# Designing a minibinder against a MOFRL domain-containing protein

The target is a MOFRL domain-containing protein from a Planctomycetaceae bacterium.

Target sequence: MGEQLGYEVVDAGSNNTGEATDVGRGLARDCLRRSQTRGASDRPVCILSGGEPVVRLAPAGERGLGGRNQQLALAALEELSGKGGEPFPQNIVVLSGGTDGEDGPTDAAGGWASAGVAESAQRLGLVPGRFLARNDAYHFLEATGGLLKTGPTHTNVMDLRVALVG

Starting binder: MEAARAALKELLKLAKNPEEAKAVIKIALGIFVVFVKEGILPKRDFRKEAKKVVKAAERKFGGELDDFDVDELIDEFEKRLD

Predicted complex (target, then binder):
């Protein structure tokens, strides 16, 4: 086991698996599983994966503002927070962003989930599931400080997901 | 930190030209801002880590990168940490 190379590249070999919410939940569950099975002396893990998931859209009249990376990140936040508002794990960060800097029709490249973002959401009374159902992740992440902003680049190499388990 | 930086350098290998390299640099800088905000990367190390990614891009693409824009870009992202 390479100590300096404690990260693992998740090669999605297939296309995707489908829907951004499902991808985010799956990545979150993987992070949680790794966190629960690791000992205190194990090295931090960095999971890197790429791919462009699709987004299941709410009806147009009910649809909010967001993109596939923001949807993915918010789904990970919901999954790691638990249904009863349980604390988001302090050692996990999940981030998703596109290299073109514009996730969906927004000015953000994507977003991230962390204990800080989850705490802010609880303080503000924001419920991730309501925003996910409407594809309105932008406003959730804007209010909680979880938007990844890089500015537009006009060139897209790929969408990138980074997950850290400390 | 080394794991995250190594992952970003692997992403840079996917860039096929200087414009894609600039796009990768921008996403990397944004990610480093997040790492500082989340306590993963000390604020005082931000510029050093950012320049390591830039050096990898320069090694791959040489003088085709616009180096004066890189320092300005790093300054722009670093301001978000204030």

All structures and binding outcomes here are computed predictions, not measurements.

## Mutant 1: A23L

Binder Ala23, in helix 2, rests on target Thr153. What does leucine do here?

Prediction: Binding is far weaker, with no reliable bound structure. The site probably lacks room for leucine. The starting binder remains the parent sequence, the best design so far.

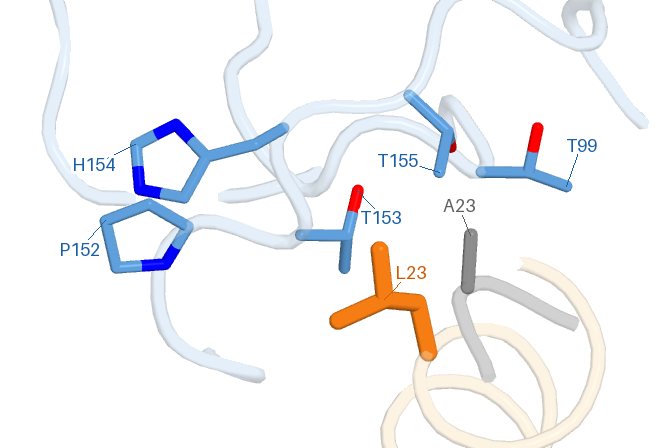
A23L near target Thr153 and Thr155, with the old side chain gray, the new one orange and target residues blue. These views use one predicted model apiece and draw its polar contacts as dashes; a bond that most other predictions lack is treated as absent in the text.

## Mutant 2: K26S and V34L

Binder Lys26 hydrogen-bonds to the target's Pro152 backbone and touches its Thr153, while binder Val34 meets target Leu95 and Trp112. How do serine and leucine compare?

Prediction: The pair is predicted to impair binding severely and is dropped. The binder cannot be placed reliably. Serine may be too short or leucine too bulky, but the effects are inseparable.

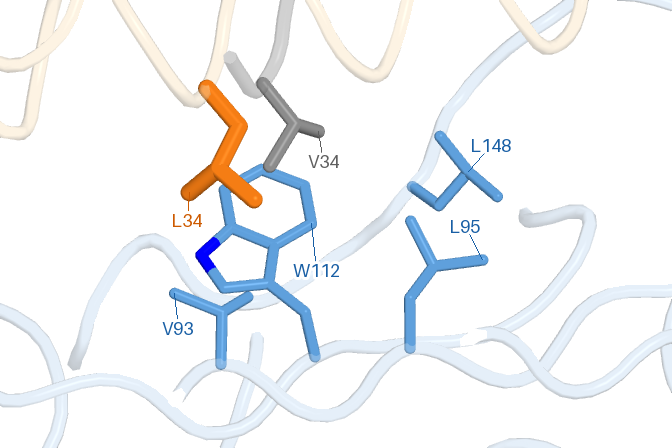
V34L beside target Leu95 and Trp112.

## Mutant 3: V24L

Binder Val24, in helix 2, only grazes target Val157. What follows from lengthening it to leucine?

Prediction: This mutant is predicted to bind more tightly and becomes the parent sequence. Leu24 packs against target Val157, so the extra reach probably buries more nonpolar surface.

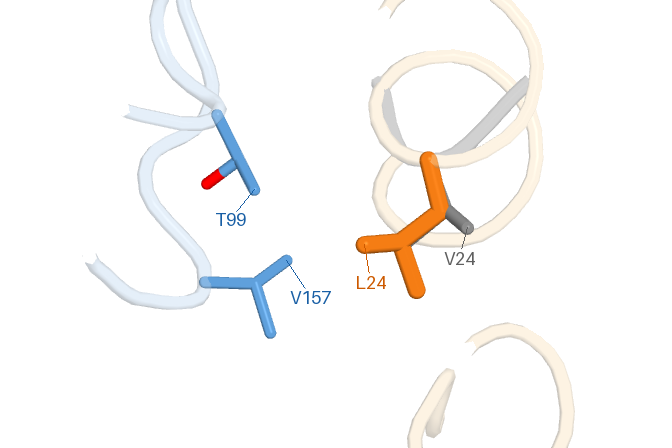
V24L with target Thr99 and Val157.

## Mutant 4: A4F and A23T

Binder Ala4, in helix 1, brushes target Cys46 and Leu164, and binder Ala23 now sits against target Thr153 and Thr155. How does enlarging both play out?

Prediction: Predicted binding is weaker, so neither mutation stays. Phe4 reaches target Val162 and Thr23 adds target Thr99, but binder Lys26 loses its hydrogen bond. Threonine may crowd a close fit, though Phe4 could also be responsible.

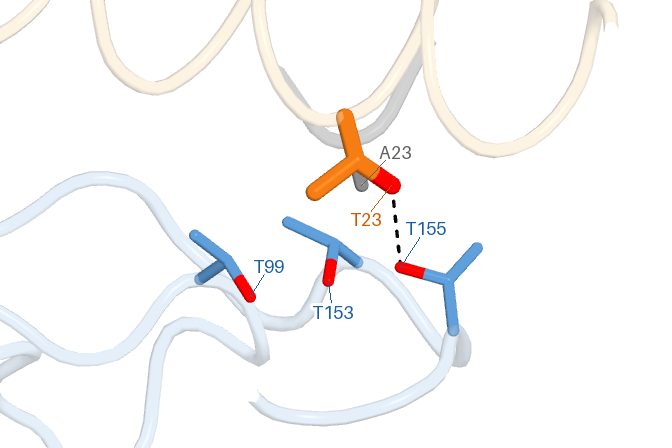
A23T among target Thr99, Thr153 and Thr155.

## Mutant 5: A7I and K26I

Binder Ala7, in helix 1, touches target Leu48, and binder Lys26 contacts target Pro152 and Thr153. What happens with isoleucine at both?

Prediction: The mutant comes out ahead in the prediction and is the new parent sequence. Ile7 packs on target Val162, while Ile26 gives up the hydrogen bond and lies against target Thr150 and Thr153. Added hydrophobic packing is a plausible reason, but neither mutation can be credited alone.

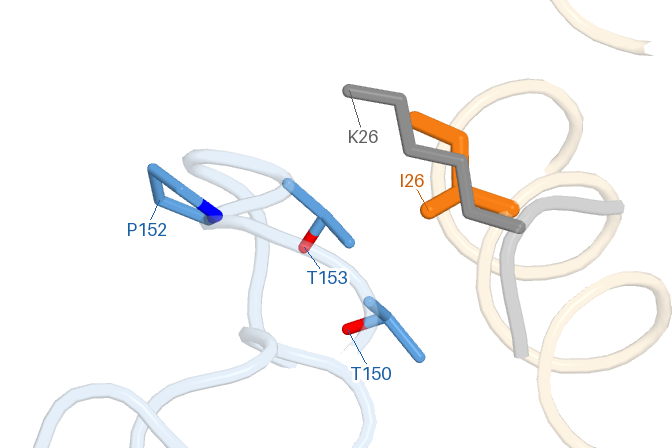
K26I with target Thr150, Pro152 and Thr153.

## Mutant 6: E38K and R80F

Binder Glu38 hydrogen-bonds to target Trp112 and Ser114, and binder Arg80, in helix 4, to the target's Lys149 backbone. What is the effect of lysine and phenylalanine?

Prediction: Predicted binding is much weaker, and the parent sequence stands. No dependable complex emerges. Lysine cannot accept hydrogen bonds as glutamate does, and phenylalanine's ring cannot donate them, so either loss could matter.

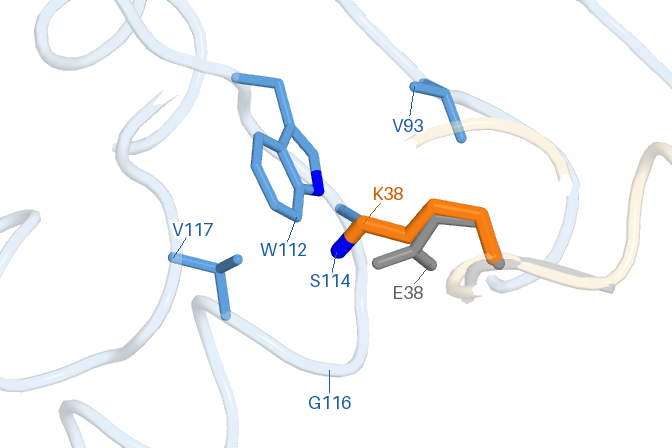
E38K, overlaid on the parent's pose, near target Trp112 and Ser114.

## Mutant 7: A23T and I40M

Binder Ala23 lies against target Thr153 and Thr155, and the binder's loop residue Ile40 against target Leu164. How do threonine and methionine fare?

Prediction: The mutant falls far behind in the prediction and is discarded. Thr23 again adds target Thr99, and Met40 extends to target Asn91 and Val93, while binder Ile27 leaves target Thr153. Every enlargement at 23 has accompanied a setback, suggesting crowding, although methionine may contribute.

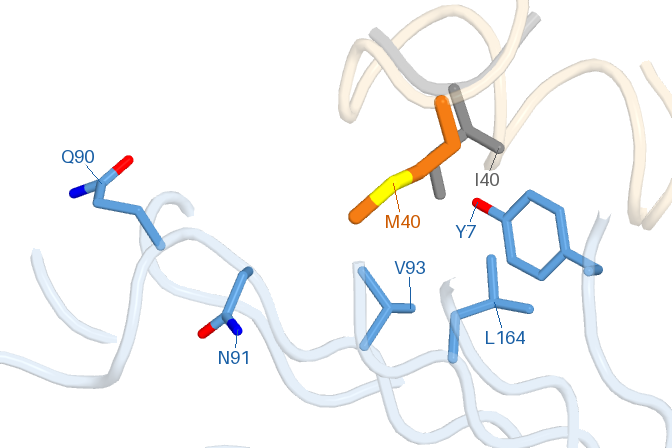
I40M near target Asn91, Val93 and Leu164.

## Mutant 8: I7M and R80Q

Binder Ile7 packs on target Val162, and binder Arg80 bonds to the target's Lys149 backbone. What changes with methionine and glutamine?

Prediction: Predicted binding is about the same, and the parent sequence is retained. Met7 only skims target Leu48 and Val162, whereas Gln80 preserves the hydrogen bond, which apparently needs no positive charge.

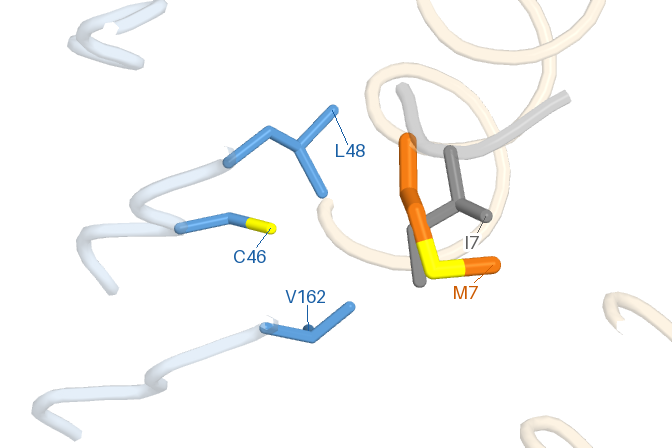
I7M with target Cys46, Leu48 and Val162.

## Mutant 9: R5H and L24A

Binder Arg5 hardly touches target Met1 and Leu5, while binder Leu24 packs on target Thr99 and Val157. Where do histidine and alanine leave the design?

Prediction: It is predicted to bind more weakly and is set aside. Neither new residue holds a steady target contact. Losing Leu24 is the likelier cause, given the earlier result for V24L alone.

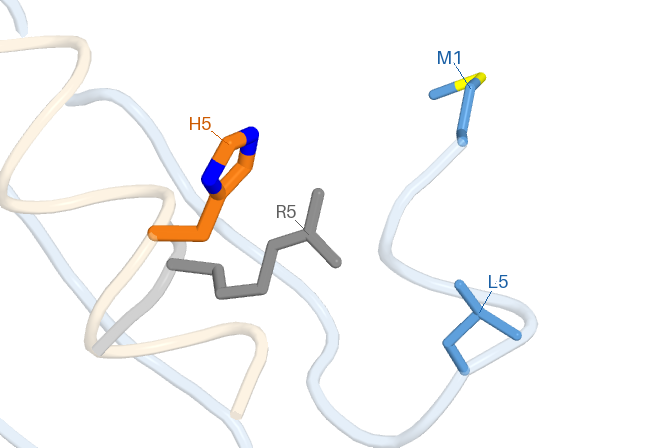
R5H near target Met1 and Leu5.

## Mutant 10: E10N and E20F

Binder Glu10 touches target Leu48 near the similarly charged target Asp11, and binder Glu20 rests on target Val157. What do asparagine and phenylalanine bring?

Prediction: Together they are predicted to impair binding greatly, so both are dropped. Asn10 removes the like-charge pairing and Phe20 contacts target Thr155 and Val157, but binder Ala23 and Leu24 lose those respective partners. The ring may displace its neighbors, though it is not tested alone.

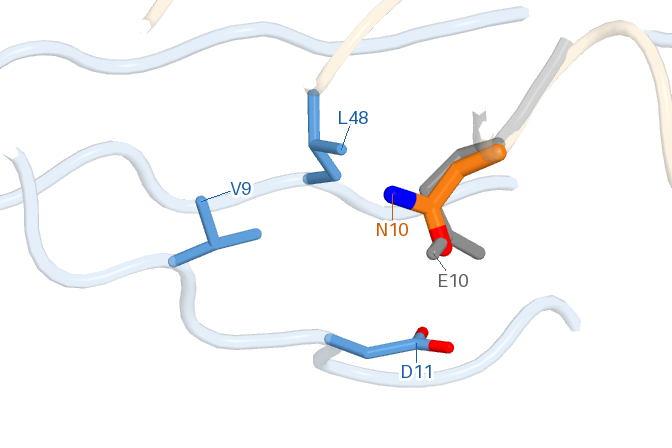
E10N with target Val9, Asp11 and Leu48.

## Mutant 11: A6V and R80Q

Binder Ala6, in helix 1, makes glancing contact with target Val9 and Leu48, and binder Arg80 bonds to the target's Lys149 backbone. How do valine and glutamine perform?

Prediction: These mutations are predicted to improve binding, and both enter the parent sequence. Val6 nestles against target Tyr7, Val9 and Cys46, and Gln80 keeps the bond. Since R80Q brings no gain alongside I7M, valine filling this hydrophobic patch is the likelier explanation.

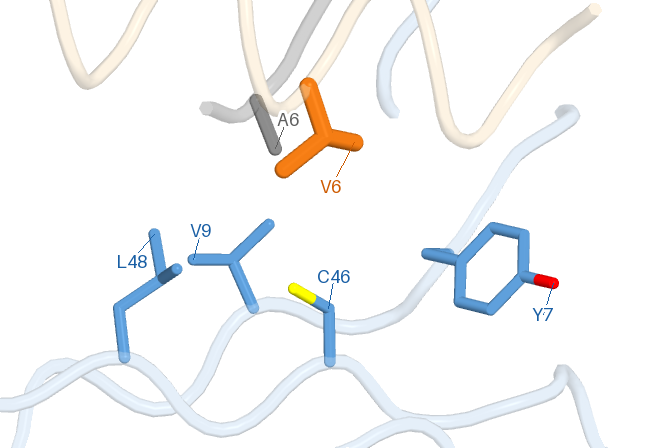
A6V among target Tyr7, Val9, Cys46 and Leu48.

## Mutant 12: I26K and D82N

Binder Ile26 touches target Thr150 and Thr153, while the binder's terminal Asp82 has no lasting target contact. What results from lysine and asparagine?

Prediction: Predicted binding hardly changes, and neither mutation is kept. Lys26 regains the bond to the target's Pro152 backbone but loses target Thr150, perhaps an even trade. Asn82 stays unengaged.

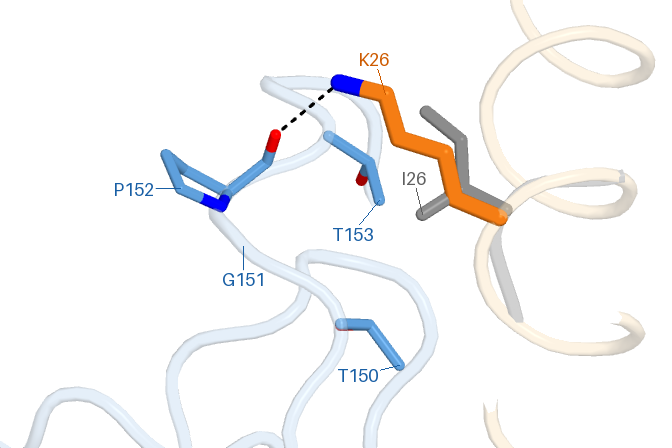
I26K with target Thr150, Pro152 and Thr153.

## Mutant 13: I27F and V34A

Binder Ile27 packs on target Thr99, Thr150 and Thr153, and binder Val34 on target Leu95 and Trp112. What if the first grows and the second shrinks?

Prediction: The mutant comes out level in the prediction, leaving the parent sequence in place. Phe27 keeps target Thr99 and turns toward target Gly97, Gly98, Leu148 and Leu160, while Ala34 loses target Leu95. Gains and losses may cancel, or both may be minor.

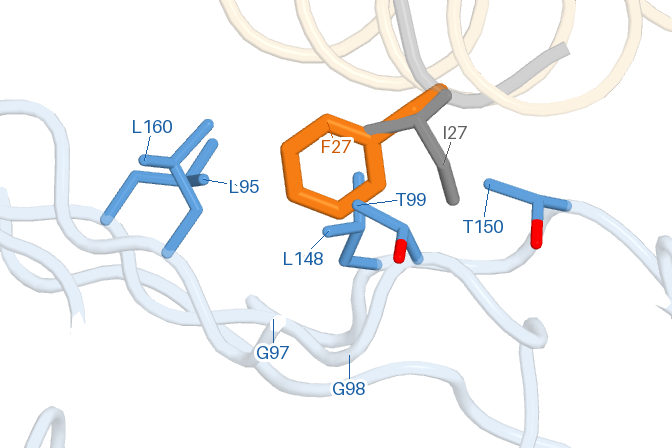
I27F near target Gly97, Gly98, Thr99, Leu148 and Leu160.

## Mutant 14: V34A

Binder Val34 contacts target Leu95 and Trp112. What does alanine do by itself?

Prediction: Predicted binding is essentially unchanged, and Val34 stays. Ala34 touches only target Trp112, so the contact with target Leu95 seems dispensable here. By inference, I27F is also roughly neutral.

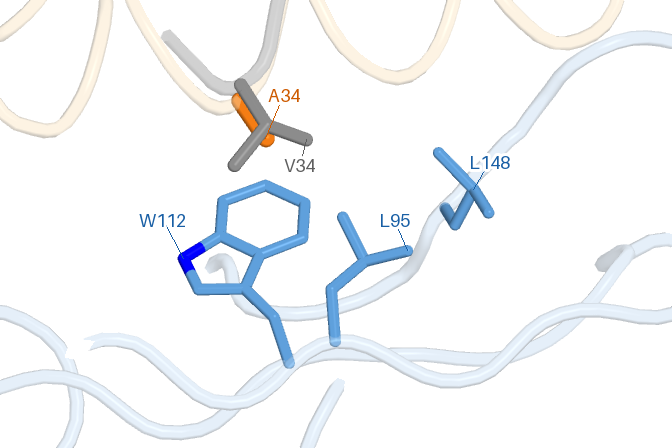
V34A beside target Leu95 and Trp112.

## Mutant 15: E20Q and I26Y

Binder Glu20 lies on target Val157, and binder Ile26 on target Thr150 and Thr153. How do glutamine and tyrosine compare?

Prediction: The mutant is predicted to bind about as well and is not adopted. Both new residues keep the same partners, suggesting that position 20 needs no charge and position 26 has room for a ring.

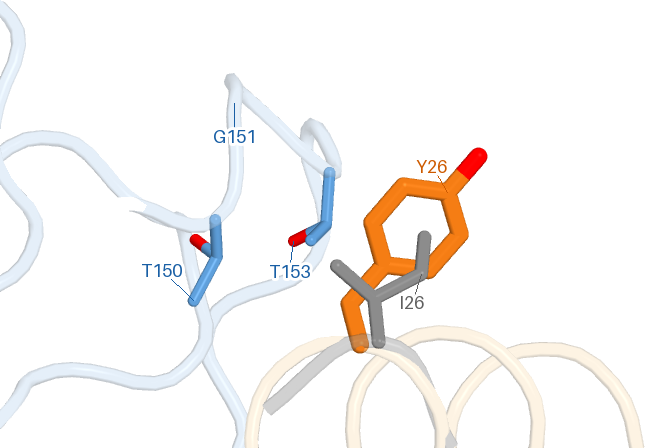
I26Y with target Thr150, Gly151 and Thr153.

## Mutant 16: F35V and Q80Y

Binder Phe35 packs on target Leu164, and binder Gln80 bonds to the target's Lys149 backbone. What comes of valine and tyrosine?

Prediction: The pair comes out behind in the prediction and is not carried forward. Val35 scarcely reaches target Leu164, and binder Ile40 also loses that contact. Tyr80 touches target Lys149 without the hydrogen bond. Either loss could explain the decline.

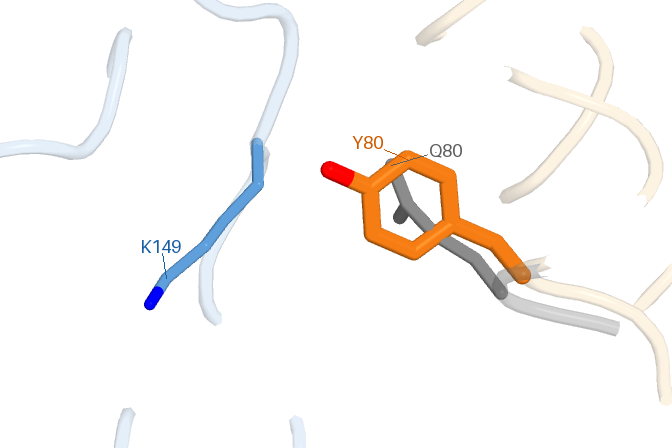
Q80Y beside target Lys149.

## The final design

Mutant 11 is the best overall, carrying A6V, A7I, V24L, K26I and R80Q. Its predicted binding is far stronger than the starting binder's, with a confidently modelled interface.

Final binder: MEAARVILKELLKLAKNPEEAKALIIIALGIFVVFVKEGILPKRDFRKEAKKVVKAAERKFGGELDDFDVDELIDEFEKQLD

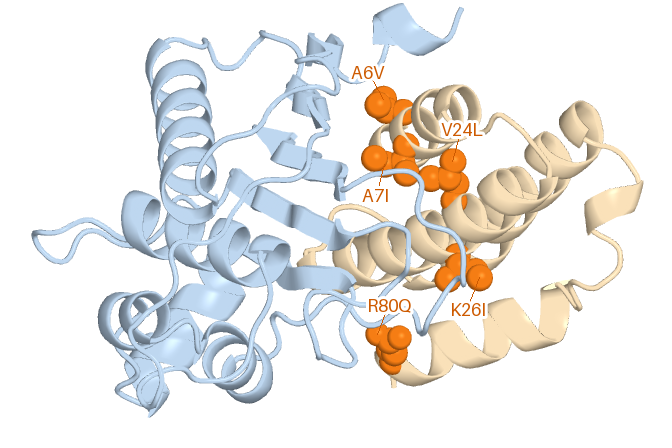
The final complex, with the target pale blue, the binder pale orange and mutated side chains as orange spheres.

## What this target wants

The predictions favor hydrophobic side chains sized to their sites. In binder helix 1, Val6 and Ile7 cover target Tyr7, Val9, Cys46 and Val162. In helix 2, leucine at 24 reaches target Val157, the only gain traced to a single mutation, and alanine suits position 23 against target Thr153 and Thr155. Binder Ile27 packs among target threonines, Ile31 (never varied) on target Leu95, and Phe35 and Ile40 on target Leu164.

They also favor keeping hydrogen bonds from binder Glu38 to target Trp112 and Ser114, and from glutamine or arginine at 80 to the target's Lys149 backbone. Binder position 26 accepts isoleucine, lysine or tyrosine, 27 accepts phenylalanine, and 34 accepts valine or alanine.

The clearest thing to avoid is leucine at binder position 23. Paired mutations also caution against threonine there, phenylalanine at 20, leucine at 34, lysine at 38, aromatic rings at 80 and shrinking 24 or 35.